Editing a nanobody against MobC

The starting design is a nanobody that sits against a mostly helical surface of MobC, a plasmid mobilization relaxosome protein from Gammaproteobacteria. All structures and outcomes here come from computation, not from laboratory measurement.

Target sequence: MPTERRVTLRLSKNITDKFDSLAKETGLNYSVLMRNALMKANPKLPSKEGLKNQLQIIRLMSKSSNNINQIAHHLNSLNLQGKLEYNEFIHYLRILDTIEAQQHLLLSTITQ

Starting nanobody: QVKLEESGGGLVQAGRSLRLSCAASEHTSSIVAMGWFRQAPGKERESVAVISARSDITSYADSVKGRFTISRDNAKKTLYLQMNSLKPEDTAVYYCAAIYTDPYAPPSWGQGTQVTVSS

Folding the sequences together gives this model.
């Protein structure tokens, strides 16, 4: 078994800018700086329960987005067929507004 | 509540066109749709055309489909109704309405503008 293993990562610009600045400042190459930083790091792992909750929220948001799309397609189909009265049309628009607002709030909470 | 002000009504010969306008005031209430309603003498007020506030989905009464077009200009905060191929049965007072997202908030109405179509 090899004592080293190659790992490929995608890092945000904020992180790469920091290491670019360090490399310029110190004259050290990128691999040396990254190894030193990782060896000194004490990684903070998410709890199993916190990760589970996050995955459940993401699944609920994905399912809700599919349901919103299905409702909008059904609304458009009924409207084109002339099967919607005014009150029904407004009722469905209000439901869509409510769902979109709730989804936006959940997304903003997750991305904080 | 939004303030609404209609204009563009008048007397017109059958087969001709009119364009109604409705200016909306600044407001903080969440509007789900705007629309045009009409009331002929001795009849109940009826929906003519409605446009969603967010998605440009429209709904028309069967009696006006293909003849009337609802549209809006968000920069001017103005709602329009283009009425083509007018018929005497289109004669009514036309009202602009704002329908709120809150189902307990009553719609806001304009003062109405008379449209009279002569044969």
């Amino acid at each position: 078994m090899p004592t080293e293993r190659r790992v490929t990562l995608r890092l945000s610009k904020n992180i790469t800018d920091k290491f670019d600045s360090l490399a310029k400042e110190t004259g050290l190459n990128y691999s040396v700086l990254m190894r030193n930083a990782l060896m000194k790091a004490n990684p903070k792992l998410p709890s199993k329960e916190g990760l589970k909750n996050q995955l459940q929220i993401i699944r609920l948001m994905s399912k809700s987005s599919n349901n919103i799309n299905q409702i909008a397609h059904h609304l458009n189909s009924l409207n084109l067929q002339g099967k919607l009265e005014y009150n029904e049309f407004i009722h469905y628009l209000r439901i869509l507004d409510t769902i979109e607002a709730q989804q936006h709030l959940l997304l903003s909470t997750i991305t904080q | 509540q939004v303030k609404l002000e209609e204009s563009g009504g008048g007397l017109v010969q059958a087969g001709r066109s009119l364009r109604l306008s409705c200016a909306a005031s600044e407001h903080t209430s969440s509007i789900v749709a705007m629309g045009w309603f009409r009331q002929a003498p001795g009849k109940e007020r009826e929906s003519v055309a409605v446009i969603s506030a967010r998605s440009d989905i429209t709904s028309y009464a069967d009696s006006v489909k293909g003849r009337f077009t609802i549209s809006r200009d968000n920069a001017k905060k103005t709602l329009y109704l283009q009425m083509n191929s007018l018929k005497p049965e289109d004669t009514a007072v036309y009202y602009c309405a704002a329908i709120y997202t809150d189902p307990y908030a009553p719609p806001s109405w304009g003062q109405g503008t008379q449209v009279t179509v002569s044969s």

Residues are numbered sequentially along each chain, not by an antibody scheme. The binder's CDR2 loop meets the target's Asn79, Tyr86, Phe89, Leu93 and Asp97, while CDR3 meets Ile90, Arg94 and Asp97. Val32 in CDR1 rests on target Leu93 and Arg94, and framework residues Phe37 and Ser47 lean on target Tyr86. Each trial edits the best design so far, called the incumbent.

Q: Ser59 in CDR2 hydrogen bonds to target Asn79 and touches Phe89. What does Ser59 to Lys do?

A: It brings a predicted gain and is carried forward. Lysine keeps both contacts, lies against target Asn79 and Tyr86, and hydrogen bonds to the backbone of Leu84. Its longer reach probably outweighs the contact that binder Ser47 loses with Tyr86.

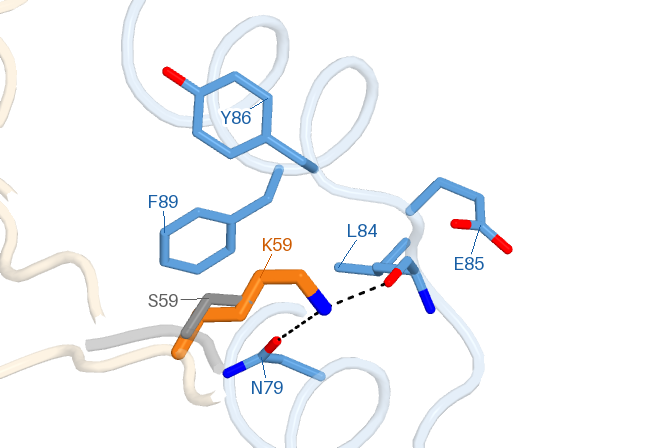
Ser59 (gray) to Lys (orange), with target Asn79, Leu84, Tyr86 and Phe89 in blue. Dashes in these pictures mark polar contacts in a single prediction; a bond that most other predictions lack is treated as absent in the text.

Q: Ser55 in CDR2 has no lasting contact with the target. How does Ser55 to Arg fare?

A: The calculation favors it, and Arg55 joins the incumbent. It forms a salt bridge with target Glu100, hydrogen bonds to Asn69 and rests on Ala72, while binder Arg54 stops packing against Asp97. A long, positive side chain seems to find partners beyond serine's reach.

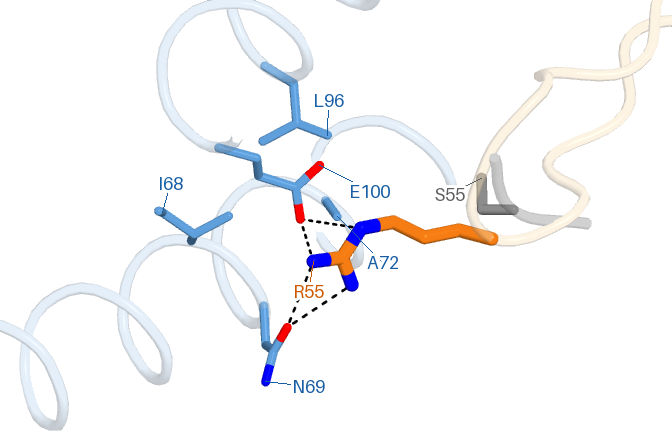
Ser55 to Arg, with target Asn69, Ala72 and Glu100.

Q: With Arg55 engaging target Asn69, Ala72 and Glu100, what follows from Arg55 to Thr?

A: A predicted loss, so arginine stays. Threonine makes no steady contact, presumably because it is too short and has no charge. Binder Arg54 settles back against target Asp97, but that does not make up the difference.

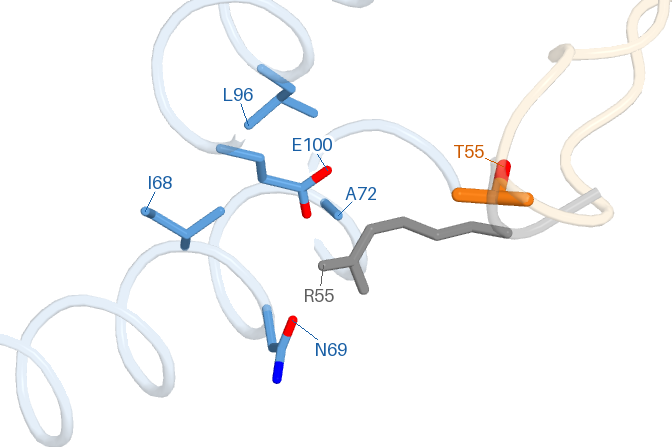
Arg55 to Thr, with target Asn69, Ala72 and Glu100.

Q: Ile57 in CDR2 lies against target Asn76 and Phe89. What about Ile57 to Arg?

A: This edit is disfavored by the calculation and dropped. Arg57 touches target Phe89 and Leu93 but leaves Asn76, and binder Arg55 loses its hold on Asn69 and Ala72. Another positive charge may suit this largely nonpolar patch poorly and disturb the nearby arginine.

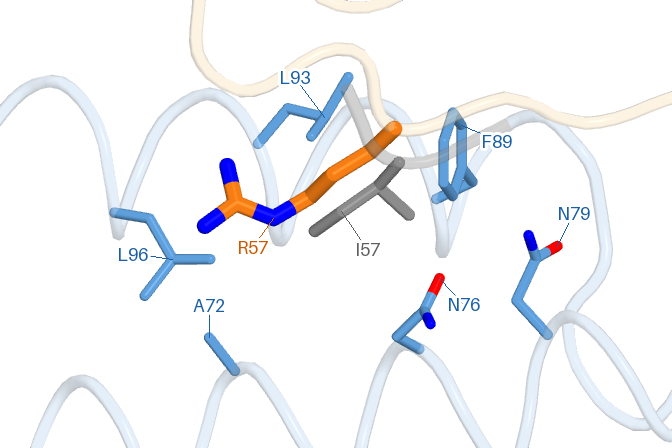
Ile57 to Arg, with target Asn76, Phe89 and Leu93.

Q: Asp102 in CDR3 grazes target Arg94. What is the effect of Asp102 to Ser?

A: The prediction is essentially unchanged, and the incumbent stands. Serine also just brushes Arg94, which suggests that the aspartate's charge contributes little from this position.

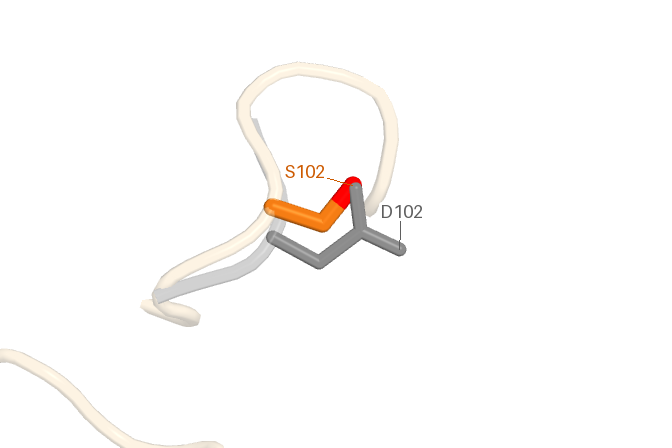
Asp102 to Ser, with no target residue near enough to draw.

Q: Thr101 in CDR3 hydrogen bonds to target Asp97 and, through its backbone, to Arg94. How does Thr101 to Ser compare?

A: It comes out level and is not kept. Serine retains a hydroxyl and both bonds, so threonine's methyl group appears dispensable.

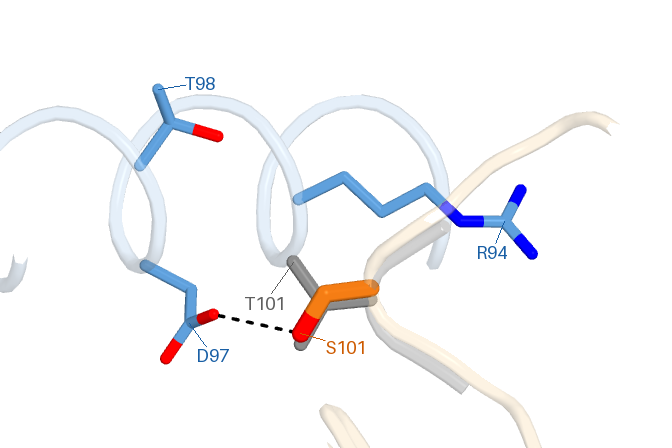
Thr101 to Ser, with target Arg94, Asp97 and Thr98.

Q: Starting from the same bonds to target Arg94 and Asp97, what does Thr101 to Gln do?

A: It gives neither a predicted gain nor a loss, and threonine remains. Glutamine keeps the backbone bond, lies along target Arg94, and hydrogen bonds to that residue's backbone and to Thr98. It gives up Asp97, and the exchange seems roughly even.

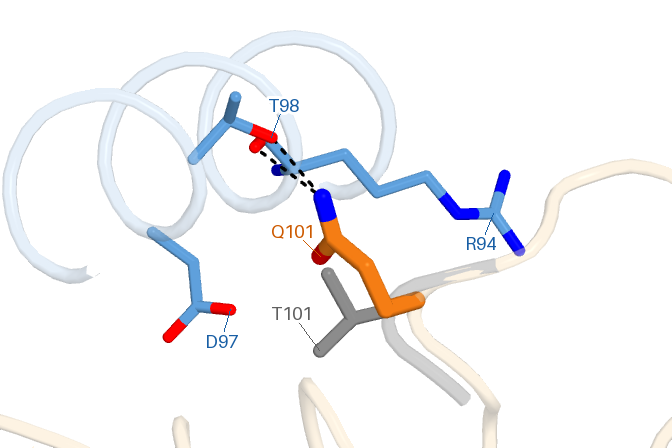
Thr101 to Gln, with target Arg94, Asp97 and Thr98.

Q: Binder Ile57 still rests on target Asn76 and Phe89. What happens with Ile57 to Phe?

A: The result is a predicted gain, and Phe57 enters the incumbent. The ring keeps both contacts and extends to target Ala72 and His73, probably covering the helix more fully than isoleucine can. The gain comes even though binder Thr101 loses its bond to target Asp97.

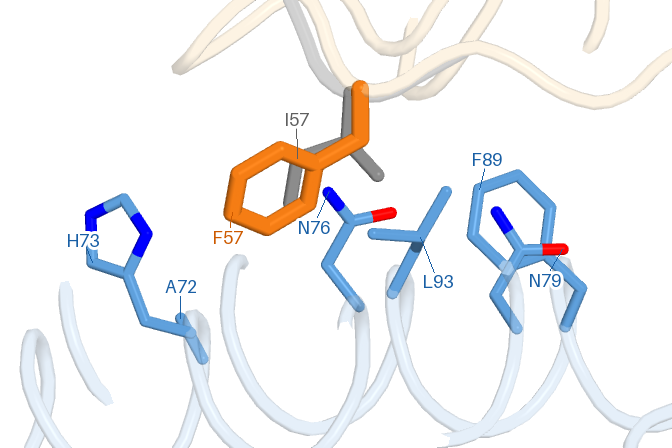
Ile57 to Phe, with target Ala72, His73, Asn76 and Phe89.

Q: Arg54 in CDR2 now makes glancing contact with target Asp97 and Glu100. How does Arg54 to Lys fare?

A: The calculation shows no real preference, so arginine stays. Lysine forms salt bridges with both acids, and binder Ser30 and Thr101 gain hydrogen bonds to Asp97 as Val32 slips off it. The added contacts do not explain the flat result.

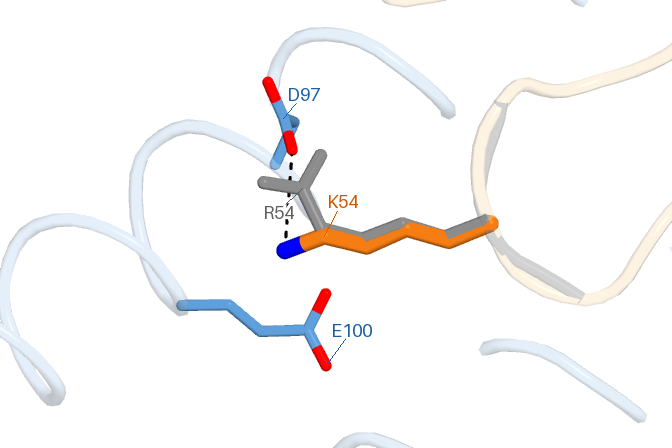
Arg54 to Lys, with target Asp97 and Glu100.

Q: Binder Phe57 covers target Ala72, His73, Asn76 and Phe89. What comes of Phe57 to Val?

A: A large predicted loss, and phenylalanine is retained. Valine reaches only Asn76 and Phe89, as isoleucine does. Being hydrophobic is apparently not enough here, since a small branched side chain leaves part of the patch uncovered.

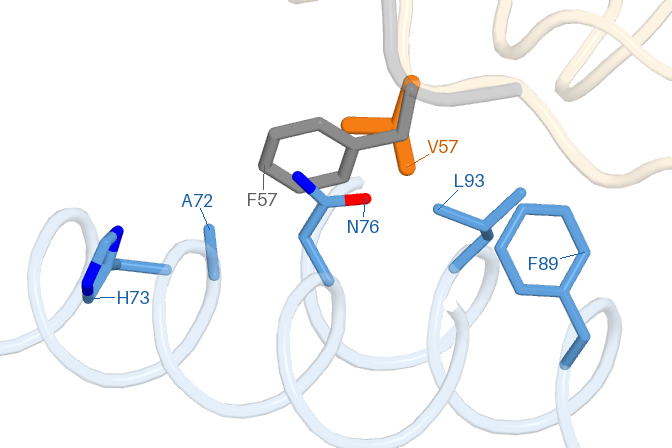
Phe57 to Val, with target Ala72, His73, Asn76 and Phe89.

Q: Binder Arg54 sits at the fringe of target Asp97 and Glu100. What does Arg54 to Thr change?

A: Little in the prediction, and the incumbent holds. Threonine only skims Glu100, while binder Thr101 engages Asp97 and Val32 leaves it. With arginine, lysine and threonine all comparable, positive charge seems unnecessary at this position.

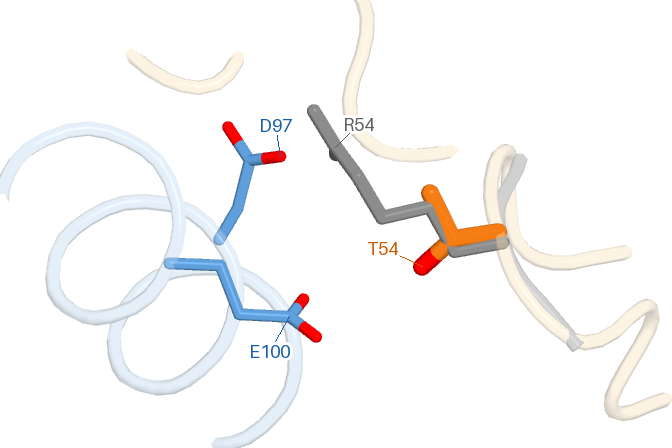
Arg54 to Thr, with target Asp97 and Glu100.

Q: Binder Arg55 pairs with target Glu100 and contacts Asn69 and Ala72. How does Arg55 to Gly turn out?

A: It is strongly disfavored by the calculation and discarded. All three contacts vanish, and binder Phe57 shifts from target His73 to Leu93. Threonine loses the same three contacts at less cost, so glycine's flexibility may also unsettle the loop.

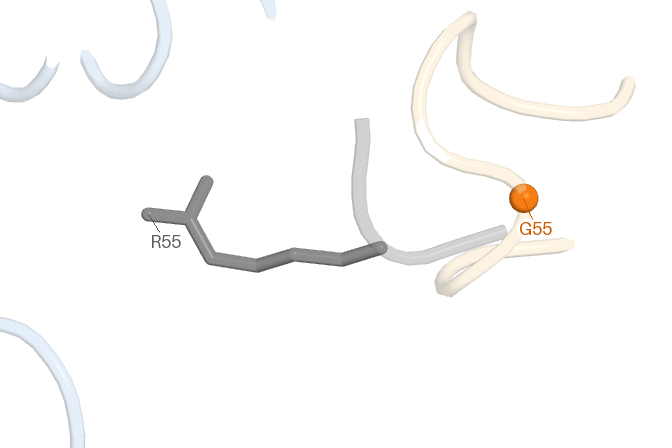
Arg55 to Gly, with the old binder laid onto the new pose and no target residue near enough to draw.

Q: Pro103 in CDR3 leans on target Arg94. What about Pro103 to Arg?

A: The two designs are about equal in the calculation, and proline stays. The new arginine leans on the same residue despite their like charges, suggesting that this contact is undemanding about side chain chemistry.

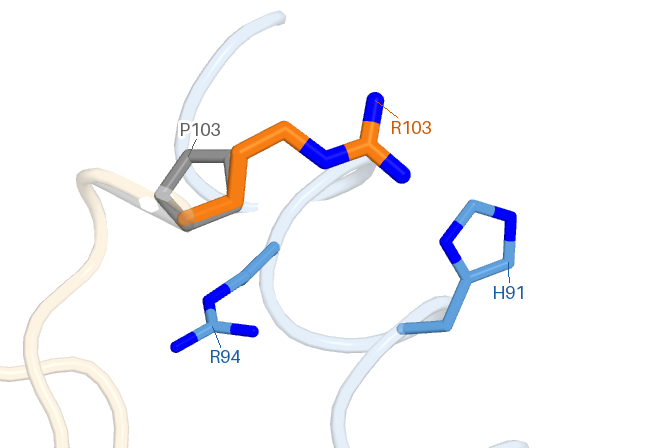
Pro103 to Arg, with target His91 and Arg94.

Q: Val50 in CDR2 sits against target Tyr86 and Phe89. What follows from Val50 to Leu?

A: There is no clear predicted change, so valine is kept. Leucine adds target Ile90, but binder Phe57 loses Phe89, Lys59 loses Glu85 and Val32 loses Asp97. The extra bulk may win one contact at the expense of others.

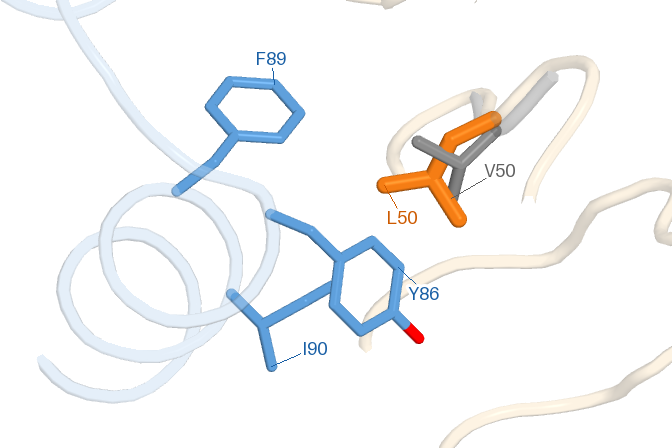
Val50 to Leu, with target Tyr86, Phe89 and Ile90.

Q: Ile99 in CDR3 lightly touches target Tyr86, Ile90 and Arg94. How does Ile99 to Met compare?

A: The prediction hardly moves, and the edit is set aside. Methionine only brushes Tyr86 and Ile90, apparently finding no snugger fit. Binder Val50 loses target Phe89 and Thr101 loses its backbone bond to Arg94, without evident cost.

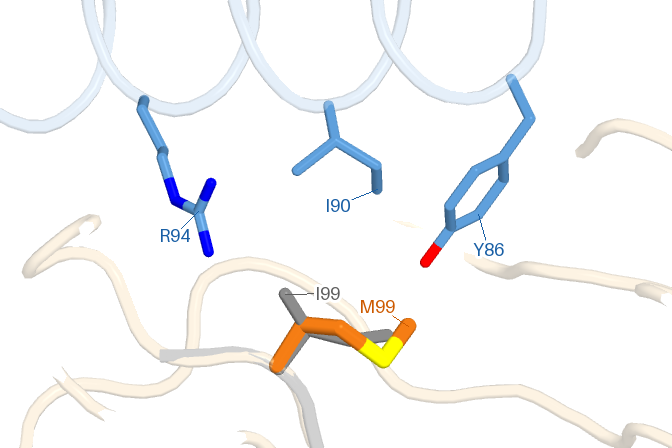
Ile99 to Met, with target Tyr86, Ile90 and Arg94.

Q: Tyr100 in CDR3 hydrogen bonds through its backbone to target Arg94. What does Tyr100 to Glu do?

A: It is neutral in the calculation and is not adopted. The backbone bond survives, though binder Val32 loses target Asp97. Glutamate forms no salt bridge with Arg94, probably because the side chain points away from the target.

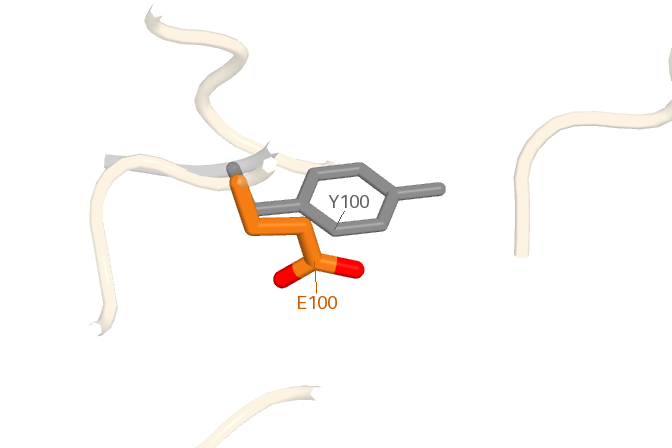
Tyr100 to Glu, with no target residue near enough to draw.

Q: Given that same backbone bond to target Arg94, what happens with Tyr100 to Phe?

A: The predicted result is a tie, leaving tyrosine in place. The bond persists, and binder Val32 again leaves target Asp97. Removing the hydroxyl likely matters little when only the main chain makes contact.

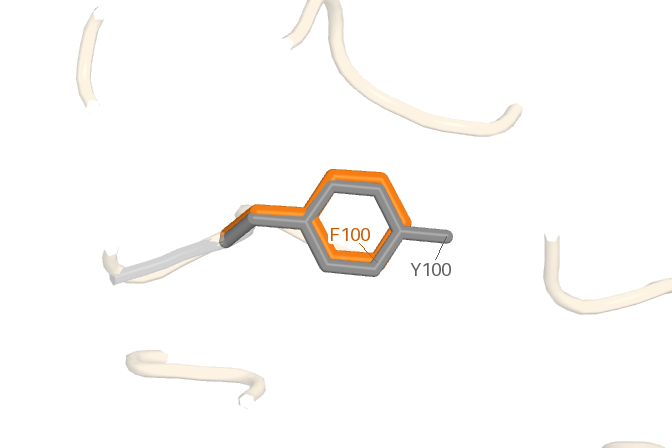
Tyr100 to Phe, with no target residue near enough to draw.

Q: Binder Phe57 spans target Ala72, His73, Asn76 and Phe89. How does Phe57 to Tyr fare?

A: It is neither favored nor disfavored by the calculation, and phenylalanine remains. Tyrosine keeps every contact except His73. This suggests that a broad ring reaching Ala72 matters more than the His73 contact itself.

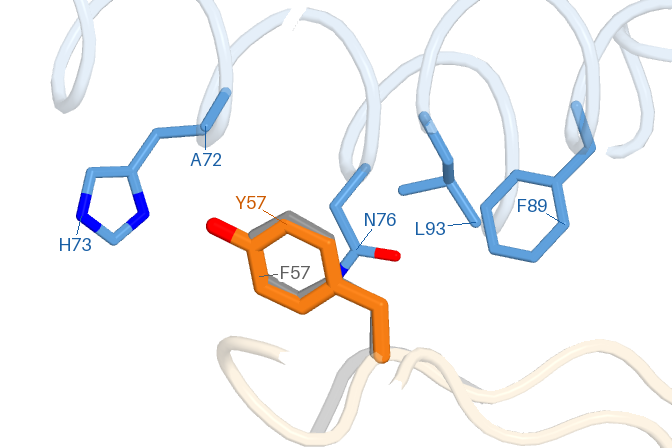
Phe57 to Tyr, with target Ala72, His73, Asn76 and Phe89.

The best design combines Ser55 to Arg, Ile57 to Phe and Ser59 to Lys. It shows a large predicted gain over the start, with moderate confidence in its modelled interface.

Final nanobody: QVKLEESGGGLVQAGRSLRLSCAASEHTSSIVAMGWFRQAPGKERESVAVISARRDFTKYADSVKGRFTISRDNAKKTLYLQMNSLKPEDTAVYYCAAIYTDPYAPPSWGQGTQVTVSS

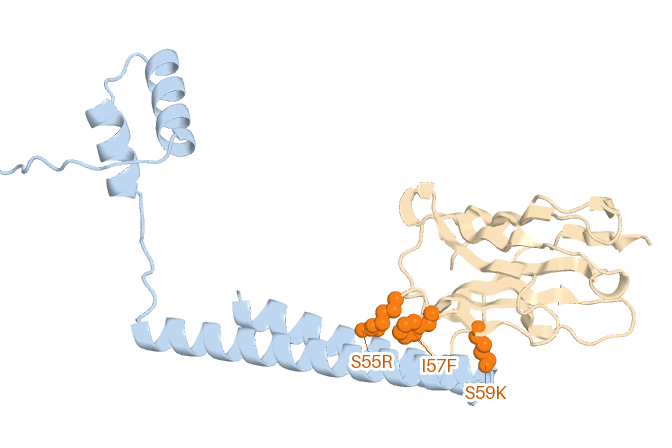
The final complex, with the target pale blue, the binder pale orange and the side chains of Arg55, Phe57 and Lys59 as orange spheres.

Against this face of MobC, the predictions favor an interface carried by three CDR2 positions. They favor a long, positive arginine at 55 to reach target Glu100 and Asn69, and an aromatic ring at 57, either Phe or Tyr, to span Ala72, Asn76 and Phe89. At 59 they prefer lysine, which hydrogen bonds to target Asn79 and the Leu84 backbone while lying against Tyr86 and Phe89.

The predictions argue against short side chains at 55, especially glycine, and against arginine or a small branched residue at 57. Binder positions 50, 54 and 99 to 103 tolerate the edits tried without a predicted gain, even when new salt bridges or hydrogen bonds appear. CDR3 holds target Arg94 partly through its backbone, which may be why its side chains have more freedom.